The target was a TetR-like C-terminal domain-containing protein from an unclassified Mesorhizobium. Its site comprised helices and adjoining loops, with aromatic and aliphatic side chains lying among polar and charged ones.

Target sequence: AGKPAIYRWWPSKAALLLEVYQRQKRVEVPDTGRLEEDLVGFLKNLFTHWRETSSGSVFRSLIAEAQSDETAAAALADYSLGRRSHTGQIIERAKARGEIPAGVDSAVVADLIASFAWRHLLTNRLDEDEAAIGKAVNYVMRGIAAPAP

Starting design, a 92-residue minibinder: SLEKLIKQMFLKLFRELVDLVWEYAKKSDNDEIKEELLNEIKKSPEMYDDVMEKENTDEEKKYKKKELKEYMNEVIEYARELIKEVEEENAQ

The two are predicted to dock like this:
Amino acid sequence: AGKPAIYRWWPSKAALLLEVYQRQKRVEVPDTGRLEEDLVGFLKNLFTHWRETSSGSVFRSLIAEAQSDETAAAALADYSLGRRSHTGQIIERAKARGEIPAGVDSAVVADLIASFAWRHLLTNRLDEDEAAIGKAVNYVMRGIAAPAP
Amino acid sequence: SLEKLIKQMFLKLFRELVDLVWEYAKKSDNDEIKEELLNEIKKSPEMYDDVMEKENTDEEKKYKKKELKEYMNEVIEYARELIKEVEEENAQ
């Protein structure tokens, strides 16, 4: 047999679910030039996407698989690192335009934003109002803003 | 609500489908069938999203729900047959 084999196999059920999730439409990330507005818009778009499409159900299933299988947990962790980098680009653009200090750890900020989102997904609170989203982002913004002189 | 019932139906069938495809993948070296099954799994969420488009009337959602259910059950049956075949092959 001289025919090349297809080598994309799933080391876990979570990897299979990830491939399904990643093939769905991407959540639009706003680029208004203001970090606080972009993060609020991102969370609103993400909650809407998870609520109105199968993506929330698929991702919840993925997280569930990760809780009982170490290989699945590793796959979720690897995926999360990639998403953390993607979300971190929003924060990196804010650093580049001088909006926030260069020393801010973009990955940690991305983790805080993702943690807020995952909690709402897992507790079925995707209809959270904009005021609550705004407060959460505002608290993060106050924590990463340049110190007053 | 109709949307909640459709979501519950999808979750139940999708979990079963993923379980079956994973079971087949553990027992088989047939890469072409594994790829086929992966493509079928990816289609189910796309069909669900079509059912749940906000422009659909309740009548359209009911019709599309029936099509989604029929499709997912067909793939589930196919996966079960594939598992049975590979189990019989592995036993002898």

All structures and binding outcomes described here were computed, and none was measured. Each mutation was made in the binder and compared with the running best, initially the starting design.

Step 1 made F14V in helix 1. The starting design could not be placed reliably on the target, so F14 had no assignable partners. The variant was predicted to bind more weakly and was dropped. Its placement was also uncertain, leaving no contacts to explain the result, although the smaller valine may have offered too little nonpolar surface.

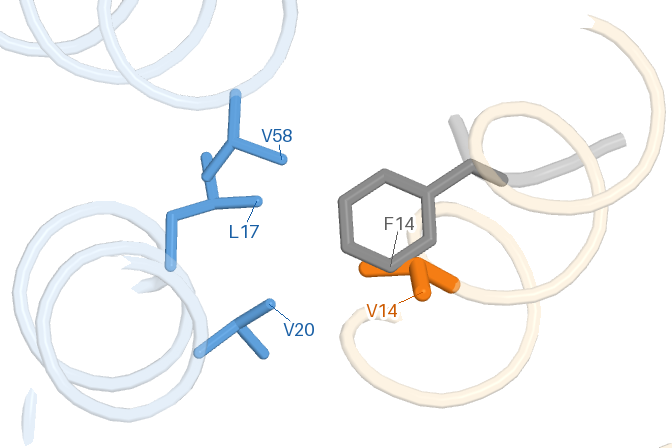
F14V is shown with the old side chain in gray, the new one in orange, and target residues L17, V20 and V58 in blue. Dashes in these pictures mark polar contacts in a single prediction; a bond that most other predictions lack is treated as absent in the text.

Step 2 introduced D49N in helix 2, where the partners of the aspartate were likewise unknown. Predicted binding was essentially unchanged. Replacing the carboxylate with a neutral amide left the binding mode unresolved, and the starting design was retained.

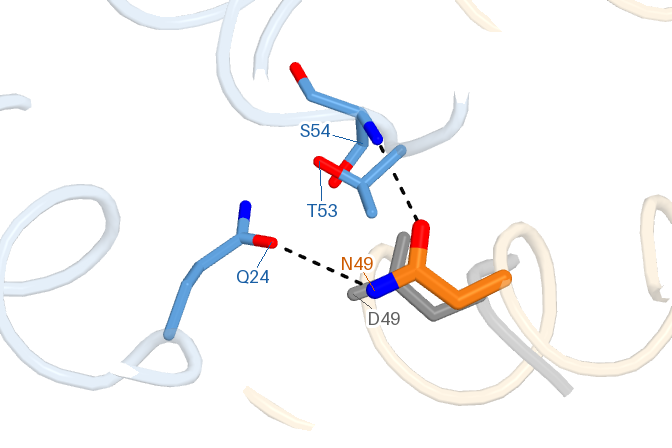
D49N is shown with target residues Q24, T53 and S54.

In step 3, D31E lengthened another helix 2 aspartate with no defined partners. This made little difference to predicted binding. The same charge on a longer side chain still gave no dependable placement, and the mutation was set aside.

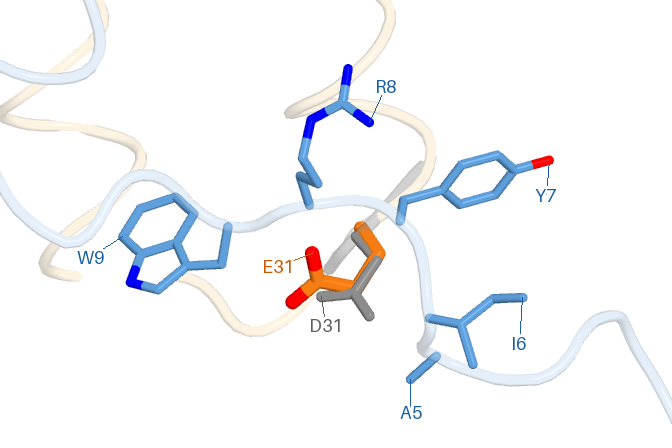
D31E is shown beside target residues A5 to W9.

Step 4 made P45M, replacing a helix 2 proline that also had no assignable contacts. The variant was predicted to bind far more tightly and became the running best. The binder now had a defined position, with M45 resting against target V20 and Q24. Methionine probably supplied a flexible nonpolar side chain suited to this patch. Removing proline, which lacks the backbone amide hydrogen used in helical hydrogen bonding, may also have steadied helix 2, and this mutation could not separate the two effects.

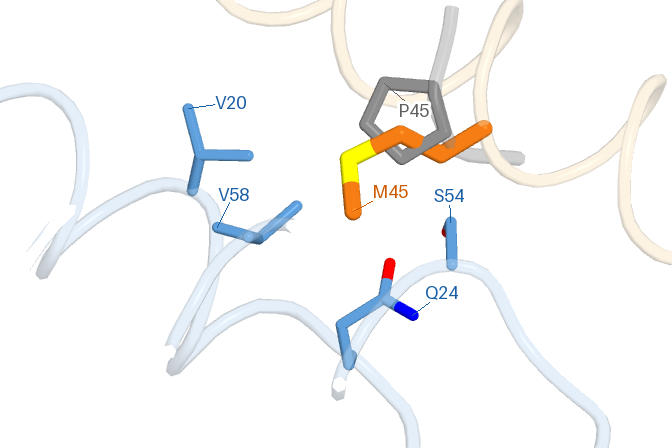
P45M is shown with target residues V20, Q24, S54 and V58.

Step 5 tested K62R in helix 3, where the lysine had no persistent contact with the target. Binding was predicted to stay about the same, and K62 was kept. The arginine found no lasting partner either, consistent with a position outside the interface. Elsewhere, binder M45 picked up a contact with target V58.

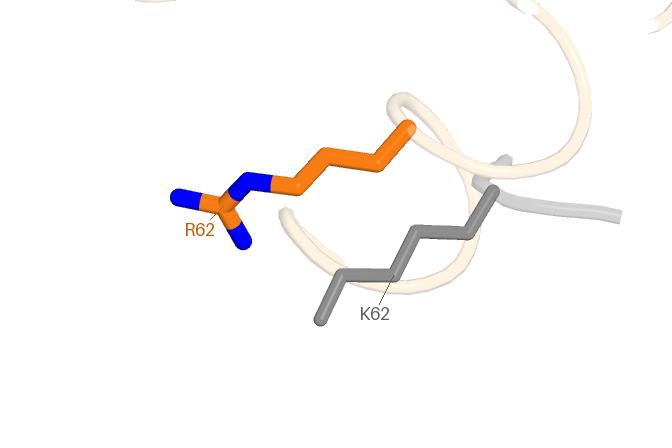
K62R is shown with no target residue near enough to draw.

Step 6 introduced L11E in helix 1, where the leucine had lain against target S57. The mutation was predicted to improve binding and was carried forward with P45M. E11 still packed against S57, but also hydrogen-bonded to it and formed a salt bridge with target R60. A carboxylate probably suited this hydroxyl and positive charge better than a hydrocarbon could. Other contacts shifted too: binder F10, V18 and V21 gained packing with target S57, L16 and W10, respectively, while binder D31 lost target Y7 and R8, and binder K34 lost its hydrogen bond to the R8 backbone.

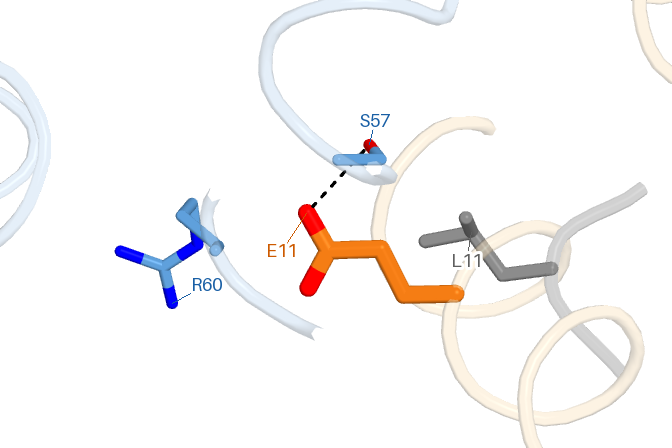
L11E is shown with target residues S57 and R60.

In step 7, K42L replaced a helix 2 lysine that had sat close to the similarly charged target R23. The resulting design was predicted to bind more tightly and became the running best. L42 packed against target V20 and R23, and the neighbouring binder I41 also reached V20. The gain probably reflected both relief of charge repulsion and a broader nonpolar contact, since leucine can lie along the aliphatic stem of an arginine.

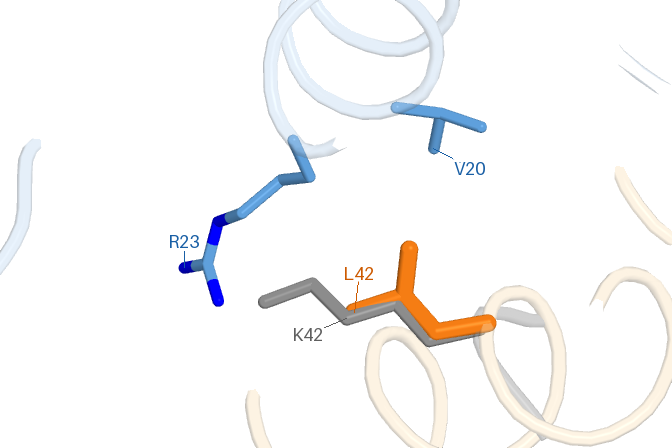
K42L is shown with target residues V20 and R23.

Step 8 made W22Y in helix 1, where the tryptophan had covered target W10, P11, S12 and K13. No appreciable change in binding was predicted, so W22 stayed. The tyrosine kept the packing with W10, S12 and K13 and hydrogen-bonded to the backbone of P11. Either aromatic side chain appeared to fit, with the new bond perhaps offsetting the smaller ring.

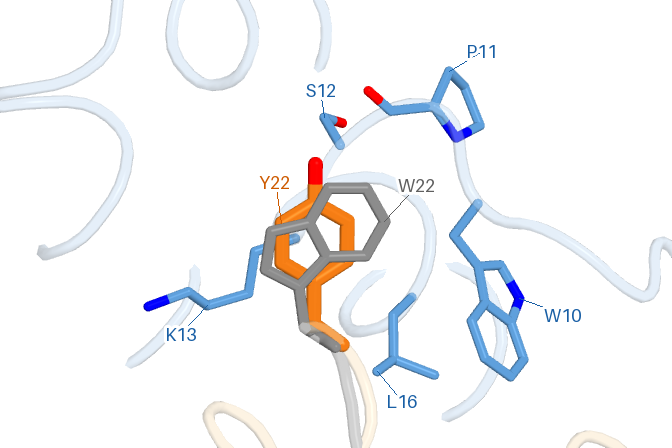
W22Y is shown with target residues W10, P11, S12, K13 and L16.

Step 9 tested E74D, shortening a helix 3 glutamate that did not consistently touch the target. The variant was predicted to bind about as well as the running best and was not adopted. D74 preserved the charge and also lacked a regular partner, which probably explained the indifference.

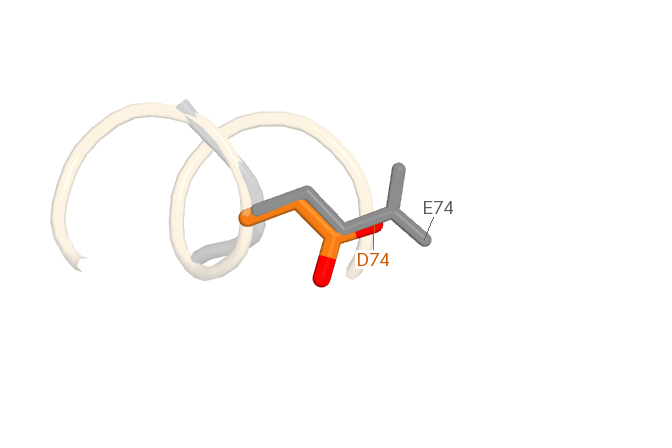
E74D is shown with no target residue within drawing range.

In step 10, D19S replaced a helix 1 aspartate that had formed a salt bridge with target K13. Predicted binding held level, and D19 was retained. The serine hydrogen-bonded to K13, while binder K34 gained packing against target W10. A neutral polar partner thus seemed sufficient for this target lysine.

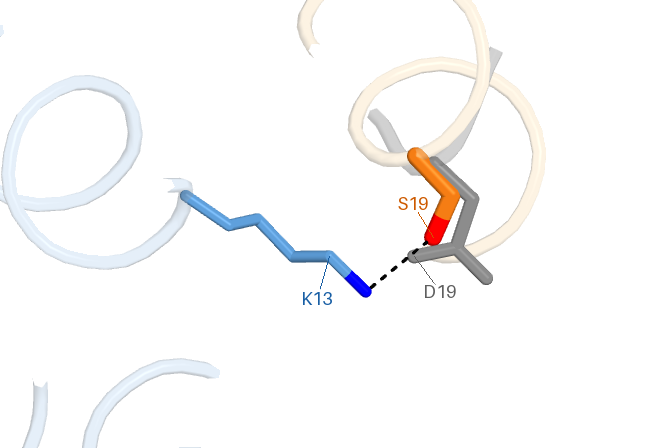
D19S is shown with target residue K13.

Step 11 repeated K62R, now in the design carrying L11E and K42L, where K62 still lacked a stable target contact. The predicted effect on binding was again negligible, and the mutation was left out. R62 remained unengaged, as expected away from the site, although binder V18 lost its contact with target L16.

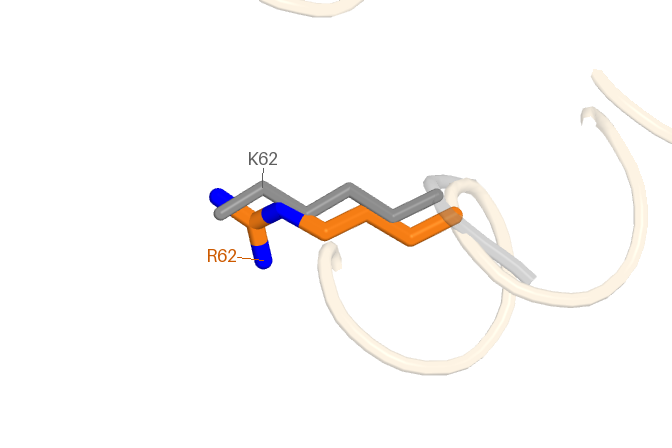
K62R is shown without target residues, none being close enough.

Step 12 introduced K7H in helix 1, where the lysine had hydrogen-bonded to target N124. This mutation was predicted to impair binding and was discarded. H7 lost that bond and only grazed target S57 and R60, suggesting that histidine lacked the reach of lysine. Binder V18 also parted from target L16, but the same loss had carried no evident cost in step 11.

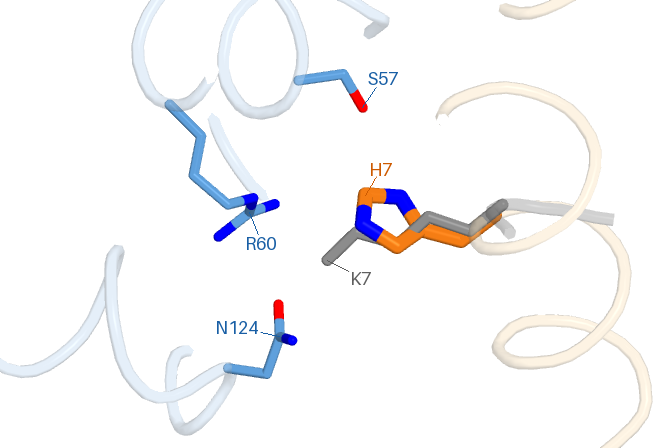
K7H is shown with target residues S57, R60 and N124.

In step 13, E35K reversed the charge of a helix 2 residue that had leaned on target W9. The variant was predicted to bind about as tightly as before and was not kept. K35 also packed against W9, while binder V18 again lost target L16. The W9 contact probably relied on the methylene groups common to both side chains more than on charge.

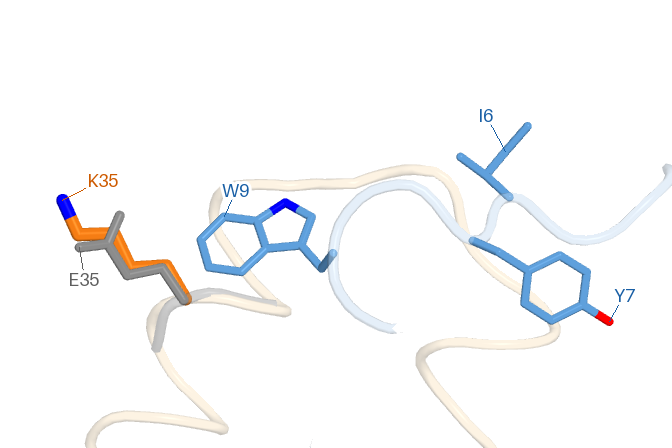
E35K is shown with target residues I6, Y7 and W9.

Step 14 made A25V in helix 1, where the alanine had touched target W10. Predicted binding remained comparable, and A25 was retained. V25 kept the W10 contact. Binder D31 gained target I6, and binder K34 packed against target R8 and hydrogen-bonded to its backbone. However, binder V18 and V21 lost target L16, and V21 also lost W10, so the added bulk appeared to trade one set of contacts for another.

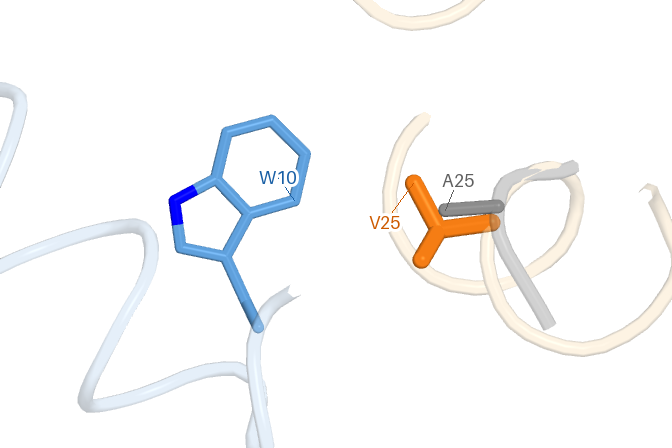
A25V is shown with target residue W10.

Step 15 tested E35D, shortening the glutamate that lay against target W9. The mutation was predicted neither to improve nor to impair binding appreciably, and was not adopted. D35 instead touched target I6 and formed a salt bridge with target R8. Binder D31 exchanged its packing on W9 for a hydrogen bond to the R8 backbone, and binder K34 met target R8 and W10. Binder V18 and V21 lost target L16 and W10, respectively, and the gains and losses plausibly cancelled.

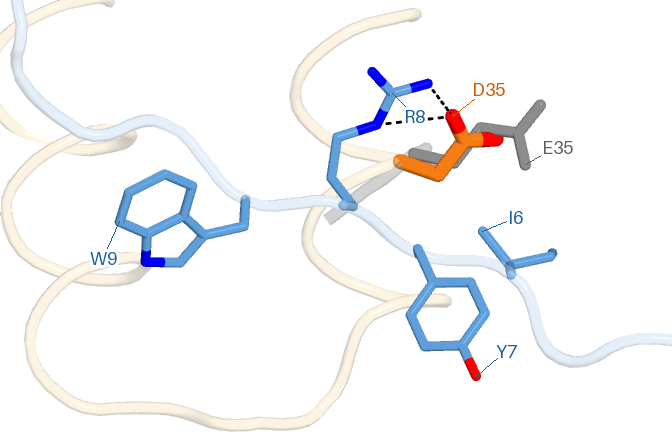
E35D is shown with target residues I6, Y7, R8 and W9.

The best design overall emerged from step 7 and combined P45M, L11E and K42L. It was predicted to bind far more tightly than the starting design, with a confidently modelled interface.

Final sequence: SLEKLIKQMFEKLFRELVDLVWEYAKKSDNDEIKEELLNEILKSMEMYDDVMEKENTDEEKKYKKKELKEYMNEVIEYARELIKEVEEENAQ

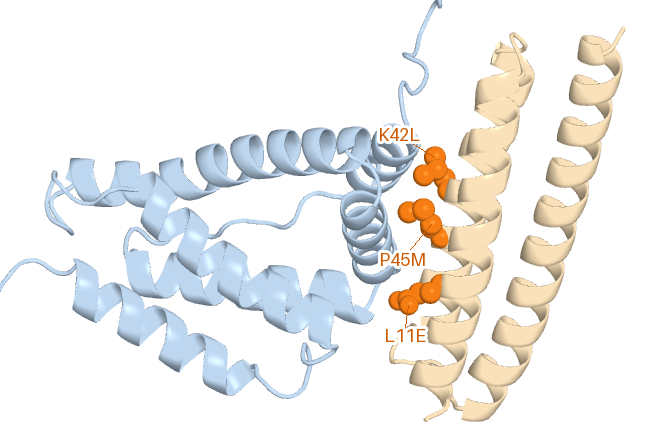
The final complex is shown with the target in pale blue, the binder in pale orange, and the side chains introduced by L11E, K42L and P45M as orange spheres.

Overall, the predictions favored a nonpolar face on binder helices 1 and 2, bordered by complementary polar groups. The clearest preferences were methionine at position 45 and leucine at 42, both against target V20, and glutamate at 11, beside target S57 and R60. Also favored were a long hydrogen-bond donor at 7, reaching target N124, and phenylalanine at 14, which lay against target L17 and V58 in the final model. Binder V18, V21, A25, L38 and I41 extended the nonpolar face over target W10, L16, L17 and V20. Position 22 accepted either aromatic residue tested, 19 accepted aspartate or serine, and 35 tolerated either charge, while conservative changes in helix 3 offered nothing. The predictions argued against proline at 45, a positive charge at 42 facing target R23, a purely nonpolar residue at 11, and shorter side chains at 7 and 14.